Editing a nanobody against a SnoaL-like domain protein

The target is a SnoaL-like domain protein from Thermaceae.

Target sequence: MTRARYEAYIRRFNAQDLSVFEEFLWPEVRVLNGTLELLGREAMQAHYARIWRTFRETLEIERWVGDGEGVAVQMRAHFEALRDDPASPFGPVAAGERFEFEGLVLYRVQDGRFTEIRVAYNRFTHTDREGRKRELGIPH

Starting nanobody, numbered sequentially rather than by an antibody scheme: QVQLVESGGGLVQAEGSLRLSCLVSGDIGSVYLLGWYRQAPGKQREFVARISNRGTIYYADSVRGRFTISKDNSKKTLYLQMGSLQPEDTAVYYCRLLSEEVYWGQGTQVTVSS

Here is the predicted structure of the unmutated complex.
Amino acid sequence: MTRARYEAYIRRFNAQDLSVFEEFLWPEVRVLNGTLELLGREAMQAHYARIWRTFRETLEIERWVGDGEGVAVQMRAHFEALRDDPASPFGPVAAGERFEFEGLVLYRVQDGRFTEIRVAYNRFTHTDREGRKRELGIPH
Amino acid sequence: QVQLVESGGGLVQAEGSLRLSCLVSGDIGSVYLLGWYRQAPGKQREFVARISNRGTIYYADSVRGRFTISKDNSKKTLYLQMGSLQPEDTAVYYCRLLSEEVYWGQGTQVTVSS
Repeated sequence: MTRARYEAYIRRFNAQDLSVFEEFLWPEVRVLNGTLELLGREAMQAHYARIWRTFRETLEIERWVGDGEGVAVQMRAHFEALRDDPASPFGPVAAGERFEFEGLVLYRVQDGRFTEIRVAYNRFTHTDREGRKRELGIPH
Repeated sequence: QVQLVESGGGLVQAEGSLRLSCLVSGDIGSVYLLGWYRQAPGKQREFVARISNRGTIYYADSVRGRFTISKDNSKKTLYLQMGSLQPEDTAVYYCRLLSEEVYWGQGTQVTVSS
């Protein structure tokens, strides 16, 4: 996995093109994100279809370390609610509310595809419509 | 309450053409994959073509250059234009939606005679 290929993955992710996961994920990928575990590429696709129904999600890469077998990144993710959703994955939200993830993501790579994705949180914050911020806790 | 209804199947001569339609009803949201799969008698269901919510298209190697997938968002309809049809294209063709869940249509029979 080259940096250029990884950046292409991030660009298509940020365009919220669900087909990106067919190119970049191994069919039996394992995803570990806090208490969430997803098994299989289609489970990942369904999960992001749910998130992106309500949120515009934007990933930013702050640091990148990679070789032929793995990628580790320091990442920020920004979520903006595009609509009201009383049952959103982050709890009830109104349009315009925002969430920010800061953390580390470790990828295992085989044949140019991810076989495992592990997410470790440093910070997760919420910003209400009035601009007030609060921390939401870190799943340890 | 998502429903997928295929139409346009039938009997056609080799080298002929056919256009399949899939009418999509219900709230499918703005993020999805729509596609066509097929199942010949005695075989496993196989991928044919798909189009994403952003218009990214992919074809199975066996149909690339002969089939064209498209969608009409205003009519909520997915299409498969099939050209240069061969007897090995004979199958039941299924519309598939992947979103928060996976949905299948009932299928439409395509028979290509030699």

All structures and binding effects described here are computed predictions, not measurements.

Compared with the starting design, does Y32→L/R50→Y/R54→L/R96→G improve binding? Prediction: No, binding declines sharply. The variant has no reliable pose. It removes the salt bridges from binder R50 (CDR2) to target E22 and from binder R96 (CDR3) to target E42. Uncharged replacements cannot pair with these acids in the same way, though no edit can be blamed individually.

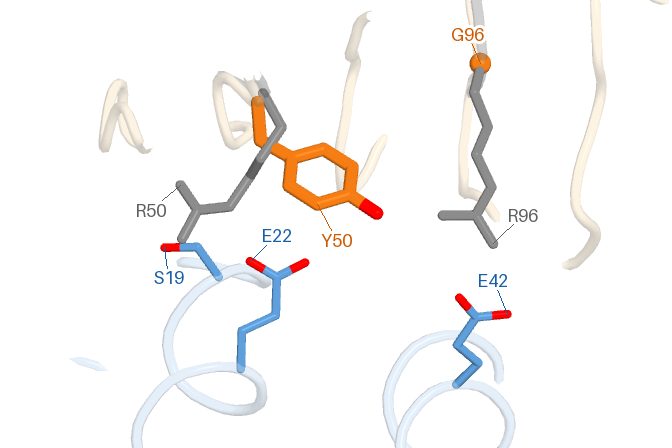
R50→Y and R96→G overlaid on the earlier pose near target S19, E22 and E42, with old side chains gray, new ones orange and target residues blue. Only one of the repeated predictions is pictured each time, with dashes for its possible hydrogen bonds; the description keeps to bonds found in a majority of the models.

Does S30→R/Y32→D/R50→K/N53→R favour or disfavour binding? Prediction: It strongly disfavours binding. The model cannot place this variant confidently. Lysine keeps the charge facing target E22, but with shorter reach, while a bulky arginine replaces binder N53, which hydrogen-bonds to the backbone of target Q16 and L18. The starting design stays.

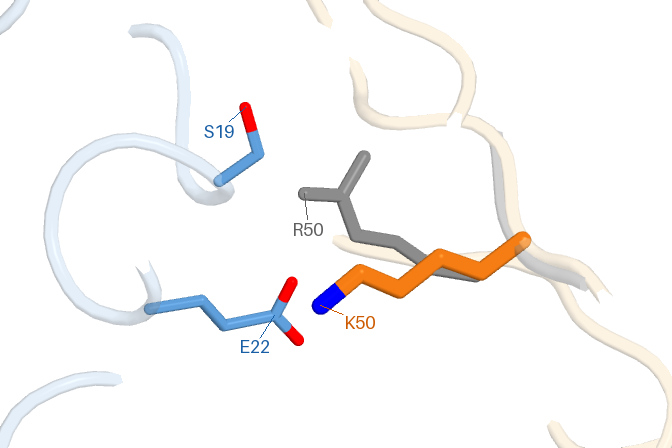
R50→K overlaid on the earlier pose near target S19 and E22.

If we introduce V31→S/V102→Y, does binding go down? Prediction: No, it goes up. In CDR1, valine 31 packs against target L18, A49 and W52; serine keeps the W52 contact and adds a hydrogen bond to the Q16 backbone. In CDR3, the larger tyrosine rests against target E42, which valine only grazes. Either edit could be responsible, and both are carried forward.

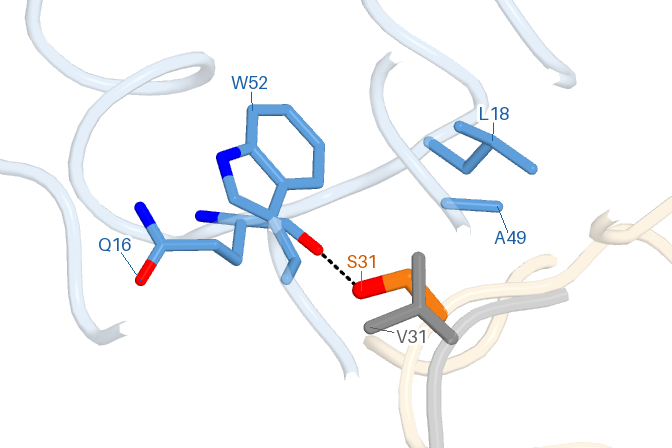
V31→S with target Q16, L18, A49 and W52.

What does S30→R alone do to affinity? Prediction: It raises it. Serine at this CDR1 position hydrogen-bonds to the backbone of target W52. Arginine keeps that bond, reaches the F55 backbone too, and lies against target W52, R53 and L82. Its length and hydrogen-bond donors probably explain the gain. The edit is kept, although it also appeared in an earlier, unfavourable combination.

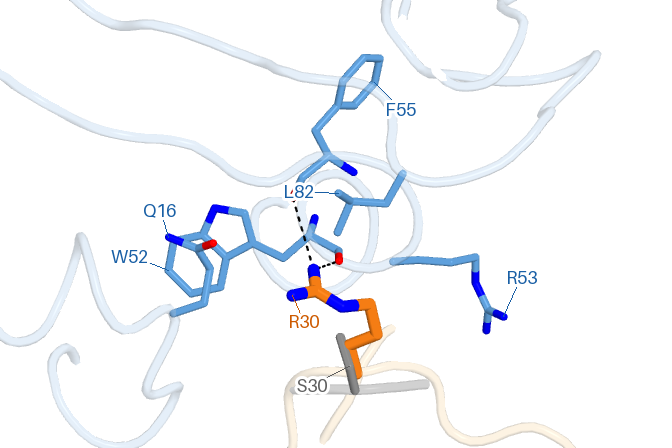
S30→R with target Q16, W52, R53, F55 and L82.

Does G29→Q/R54→Y improve on the best design so far? Prediction: No, binding falls steeply. Glutamine gains a hydrogen bond to target R53, and tyrosine, in CDR2, adds one to the A15 backbone. However, binder R30 loses its packing against target R53, binder L33 leaves target E22, and binder N53 loses its bond to target Q16. The new contacts may come at their neighbours' expense.

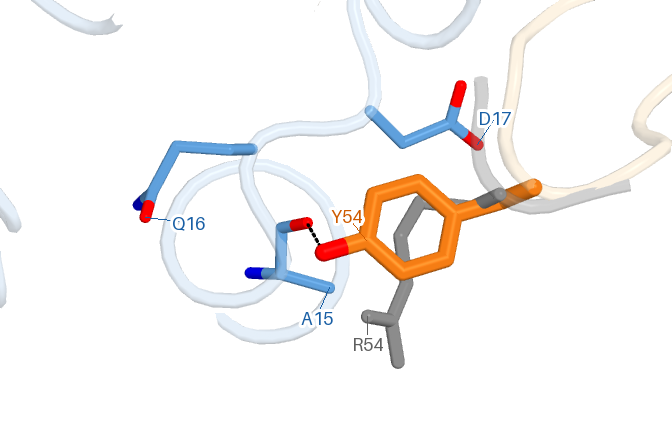
R54→Y with target A15, Q16 and D17.

Does L98→R favour or disfavour binding? Prediction: It disfavours binding by a wide margin. This CDR3 leucine packs against target Q45, and with arginine no dependable pose emerges. A positive charge near target E42 looks reasonable, and the contacts do not explain why it fares badly in this setting.

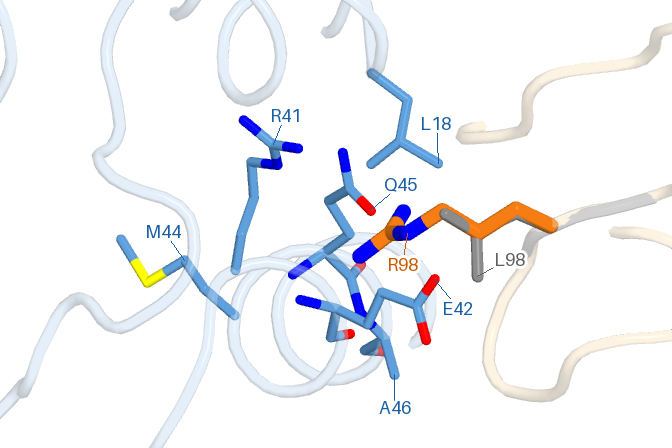
L98→R overlaid on the earlier pose near target E42, Q45 and A46.

With S31→V/R54→M, does binding go down? Prediction: Yes, it drops a long way. Valine lacks the hydroxyl of serine, and position 31 loses its hold on target Q16 and W52. Methionine keeps the contact with target D17 but not A15. CDR1 also seems to shift: binder Y32 gains packing, but binder D27 loses its salt bridge to target R53, and binder R30 its bond to target W52.

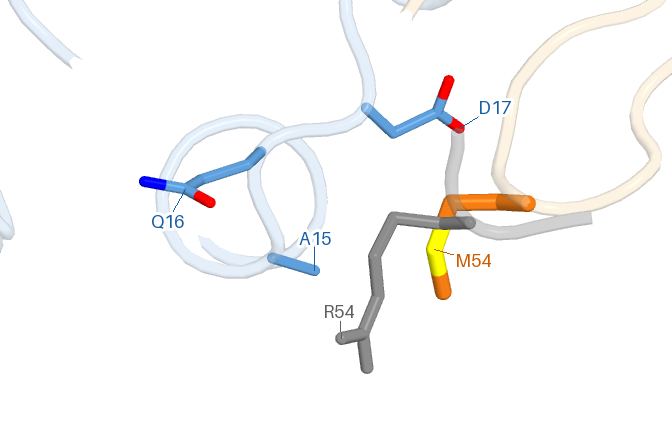
R54→M with target A15, Q16 and D17.

What does S31→G/R96→L do to affinity? Prediction: It lowers it greatly. The variant finds no convincing placement. Glycine removes the side chain that meets target Q16 and W52, and leucine removes a charge paired with target E42. Either loss could matter.

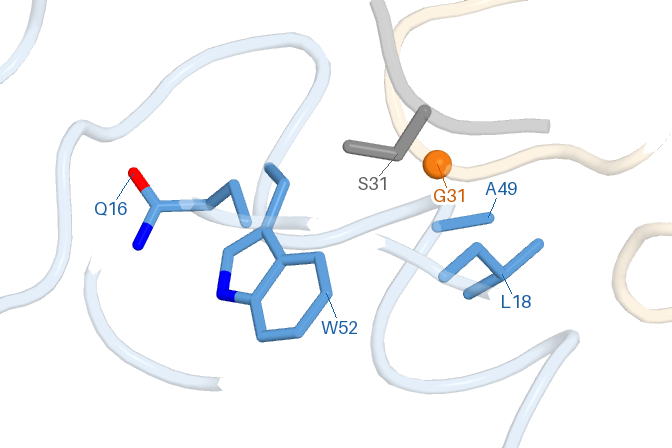
S31→G overlaid on the earlier pose near target Q16, L18, A49 and W52.

Does R30→D/S31→I/N53→D/E100→Y bind better than the best design so far? Prediction: No, binding is far weaker. The pose is uncertain. Aspartate side chains cannot donate hydrogen bonds to the target backbone as binder R30 and N53 can, isoleucine has no hydroxyl for target Q16, and tyrosine gives up the salt bridge from binder E100 (CDR3) to target R53.

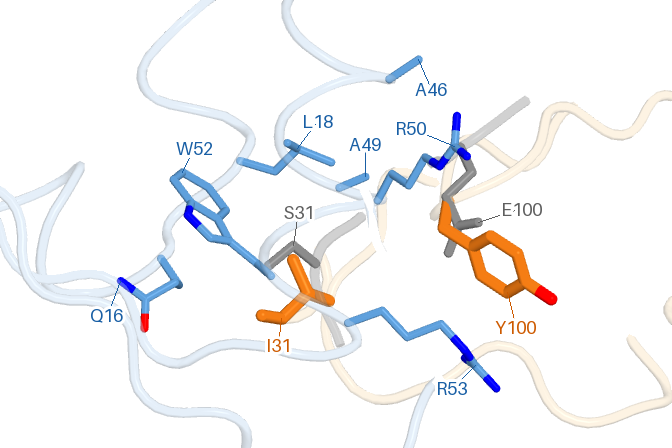
E100→Y and S31→I with target Q16, L18, A49, R50, W52 and R53.

Is D27→N/R30→F/S52→Q/R54→Y favourable or unfavourable for binding? Prediction: It is very unfavourable. No trustworthy pose results. Asparagine removes a charge paired with target R53, phenylalanine cannot reproduce arginine's bonds to target W52 and F55, and glutamine lengthens the CDR2 side chain that hydrogen-bonds to target D17. Their separate effects are unknown.

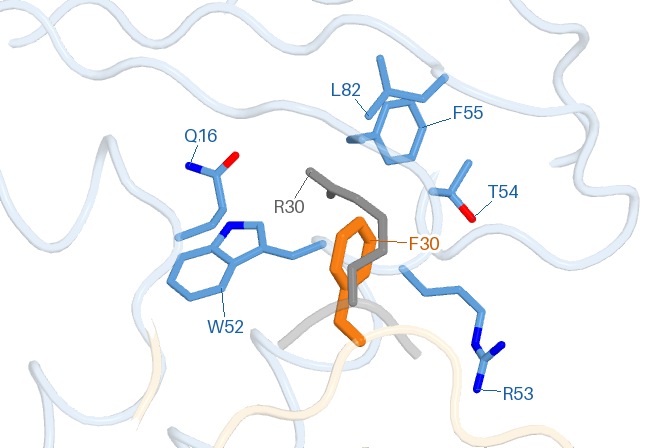
R30→F overlaid on the earlier pose near target W52, R53, F55 and L82.

If we make R54→Q/T56→S/Y58→A/L98→R, does binding go down? Prediction: No, it rises. In CDR2, glutamine keeps the packing against target A15 and D17 and adds a bond to the A15 backbone. Serine bonds to target S19, whereas threonine bonds to D17, and alanine gives up tyrosine's bond to target R12.

In CDR3, arginine 98 hydrogen-bonds to target Q45 and the E42 backbone, while binder R96 loses its salt bridge to that glutamate. Binder D27 also gains a salt bridge to target R83. Since L98→R fares badly alone, its effect evidently depends on the accompanying edits. All four are carried forward.

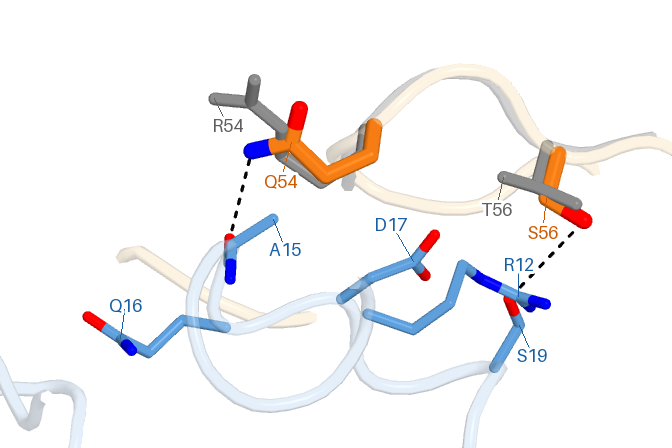
R54→Q and T56→S with target R12, A15, D17 and S19.

How does S52→I/Q54→D/S56→N/S99→Q affect affinity? Prediction: It lowers it substantially. The model settles on no clear pose. Isoleucine cannot make serine's hydrogen bond to target D17, and aspartate 54 brings a negative charge near that same acid. Both are plausible costs, though the larger side chains at binder 56 and 99 may contribute.

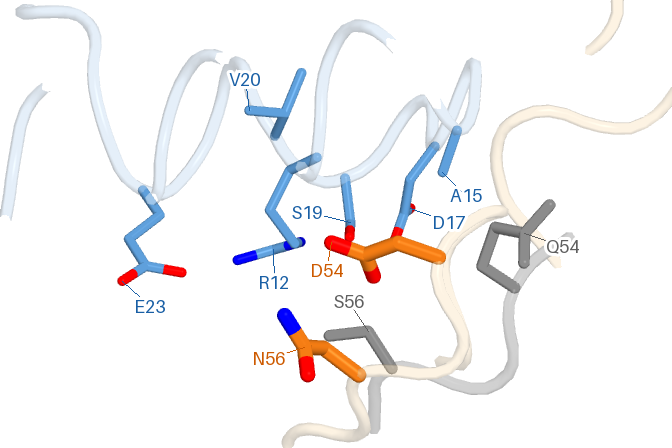
Q54→D and S56→N overlaid on the earlier pose near target A15, D17 and S19.

Against the best design so far, does Y32→F/R50→H/Q54→H/Y102→H improve binding? Prediction: No, binding declines. Binder position 32 only brushes target L18, before and after. The histidines touch their target partners but lose the polar links: the salt bridge to E22 from position 50, the bond to the A15 backbone from 54, and the bond to E42 from 102. Packing alone appears to be a poorer substitute.

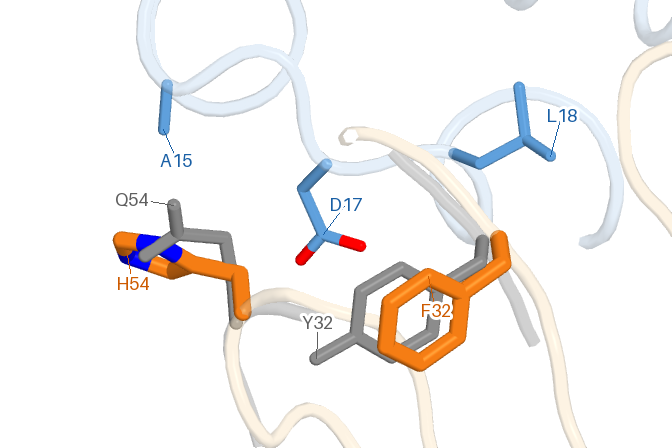
Q54→H and Y32→F with target A15, D17 and L18.

Does S31→H/S52→H favour or disfavour binding? Prediction: It heavily disfavours binding. The variant cannot be positioned with confidence. The binder serines hydrogen-bond to the target's Q16 backbone and to D17, respectively. Histidine can form hydrogen bonds too, but its ring may be too large for one or both sites.

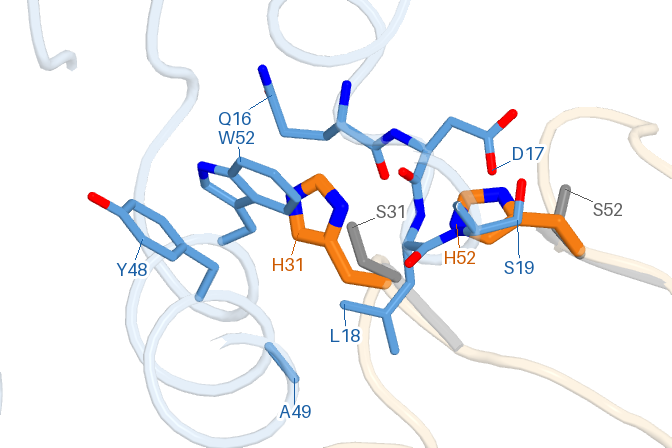
S31→H and S52→H overlaid on the earlier pose near target Q16, D17, L18 and W52.

If R50→Q is introduced, does binding go down? Prediction: Yes, it drops sharply. This edit alone leaves the pose unresolved. Glutamine is polar but shorter and uncharged, so it cannot form arginine's salt bridge to target E22. That pairing is probably an anchor of the interface.

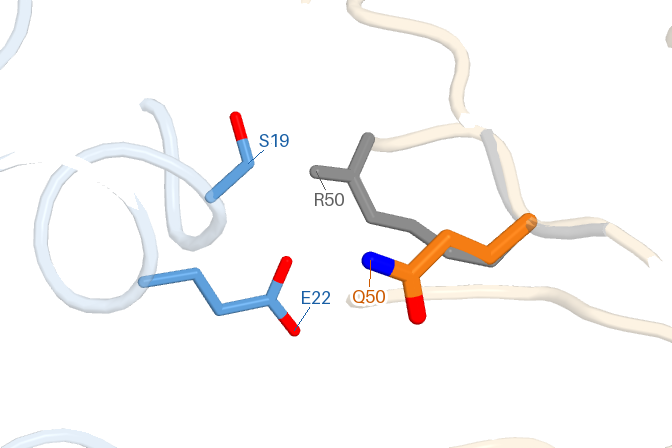
R50→Q overlaid on the earlier pose near target S19 and E22.

What does G29→S/Y102→H do to affinity? Prediction: It lowers it a great deal. Binder glycine 29 just grazes target R53, and serine makes no lasting contact. Histidine loses both tyrosine's packing and its hydrogen bond with target E42, perhaps through shorter reach. CDR1 also loosens, with binder D27 parting from target R83 and binder S31 from target L18.

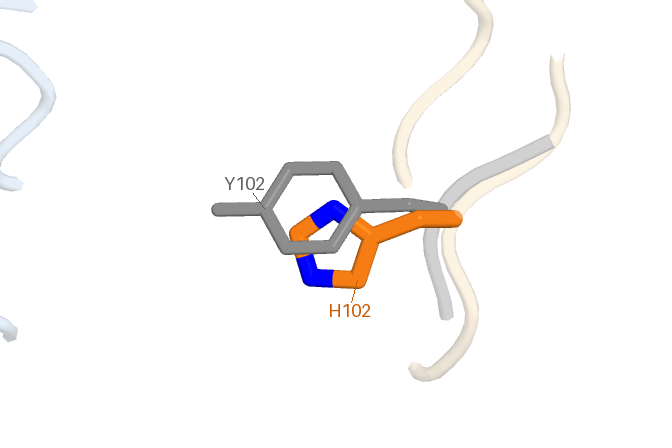
Y102→H with the earlier binder overlaid on the new pose and no target residue near enough to draw.

Does L33→F/R98→Y bind better than the best design so far? Prediction: No, binding is much weaker. In CDR1, phenylalanine extends leucine's packing on target L18 and S19 to E22 and Q45. Tyrosine 98 rests on target E42 but loses arginine's hydrogen bonds to E42 and Q45, and the salt bridge from binder D27 to target R83 disappears. The added aromatic contact apparently does not make up for these losses.

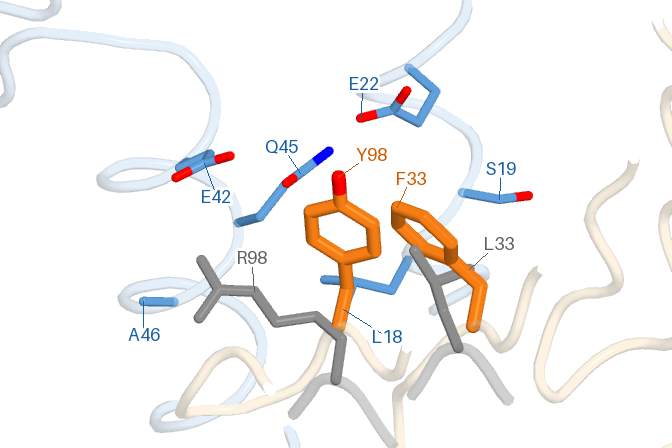
L33→F and R98→Y with target L18, S19, E22, E42 and Q45.

The best design overall carries S30→R/V31→S/R54→Q/T56→S/Y58→A/L98→R/V102→Y. It has a confidently modelled interface and is predicted to bind far better than the starting nanobody.

Final sequence: QVQLVESGGGLVQAEGSLRLSCLVSGDIGRSYLLGWYRQAPGKQREFVARISNQGSIAYADSVRGRFTISKDNSKKTLYLQMGSLQPEDTAVYYCRLRSEEYYWGQGTQVTVSS

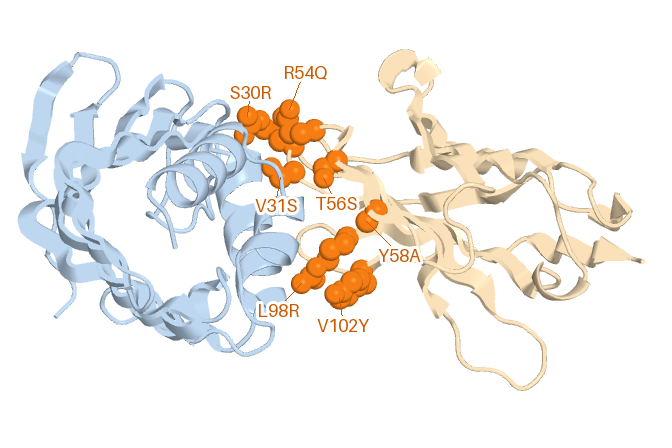
The whole final complex, with the target pale blue, the binder pale orange and side chains that differ from the start as orange spheres.

For this target, the predictions favour well-placed polar side chains. The clearest evidence, from single edits, is for arginine at binder 30, reaching the backbone of target W52 and F55, and arginine at binder 50, paired with target E22. Acidic binder D27 and E100 complement target R53, with D27 also meeting R83.

Along target A15 to S19, the favoured design uses small serines at binder 31, 52 and 56 and neutral amides at 53 and 54 for hydrogen bonds, with binder L33 packing on target L18 and S19. Binder Y102 and R98 engage target E42, and R98 also bonds to Q45, though that arginine is favoured only in combination with other edits.

The predictions argue most directly against removing the charge at binder 50. More tentatively, since these edits come in groups, they advise against replacing binder G29, S31 or R96, enlarging S52, putting acids at binder 30, 53 or 54, and trading hydrogen bonds or salt bridges for aromatic bulk.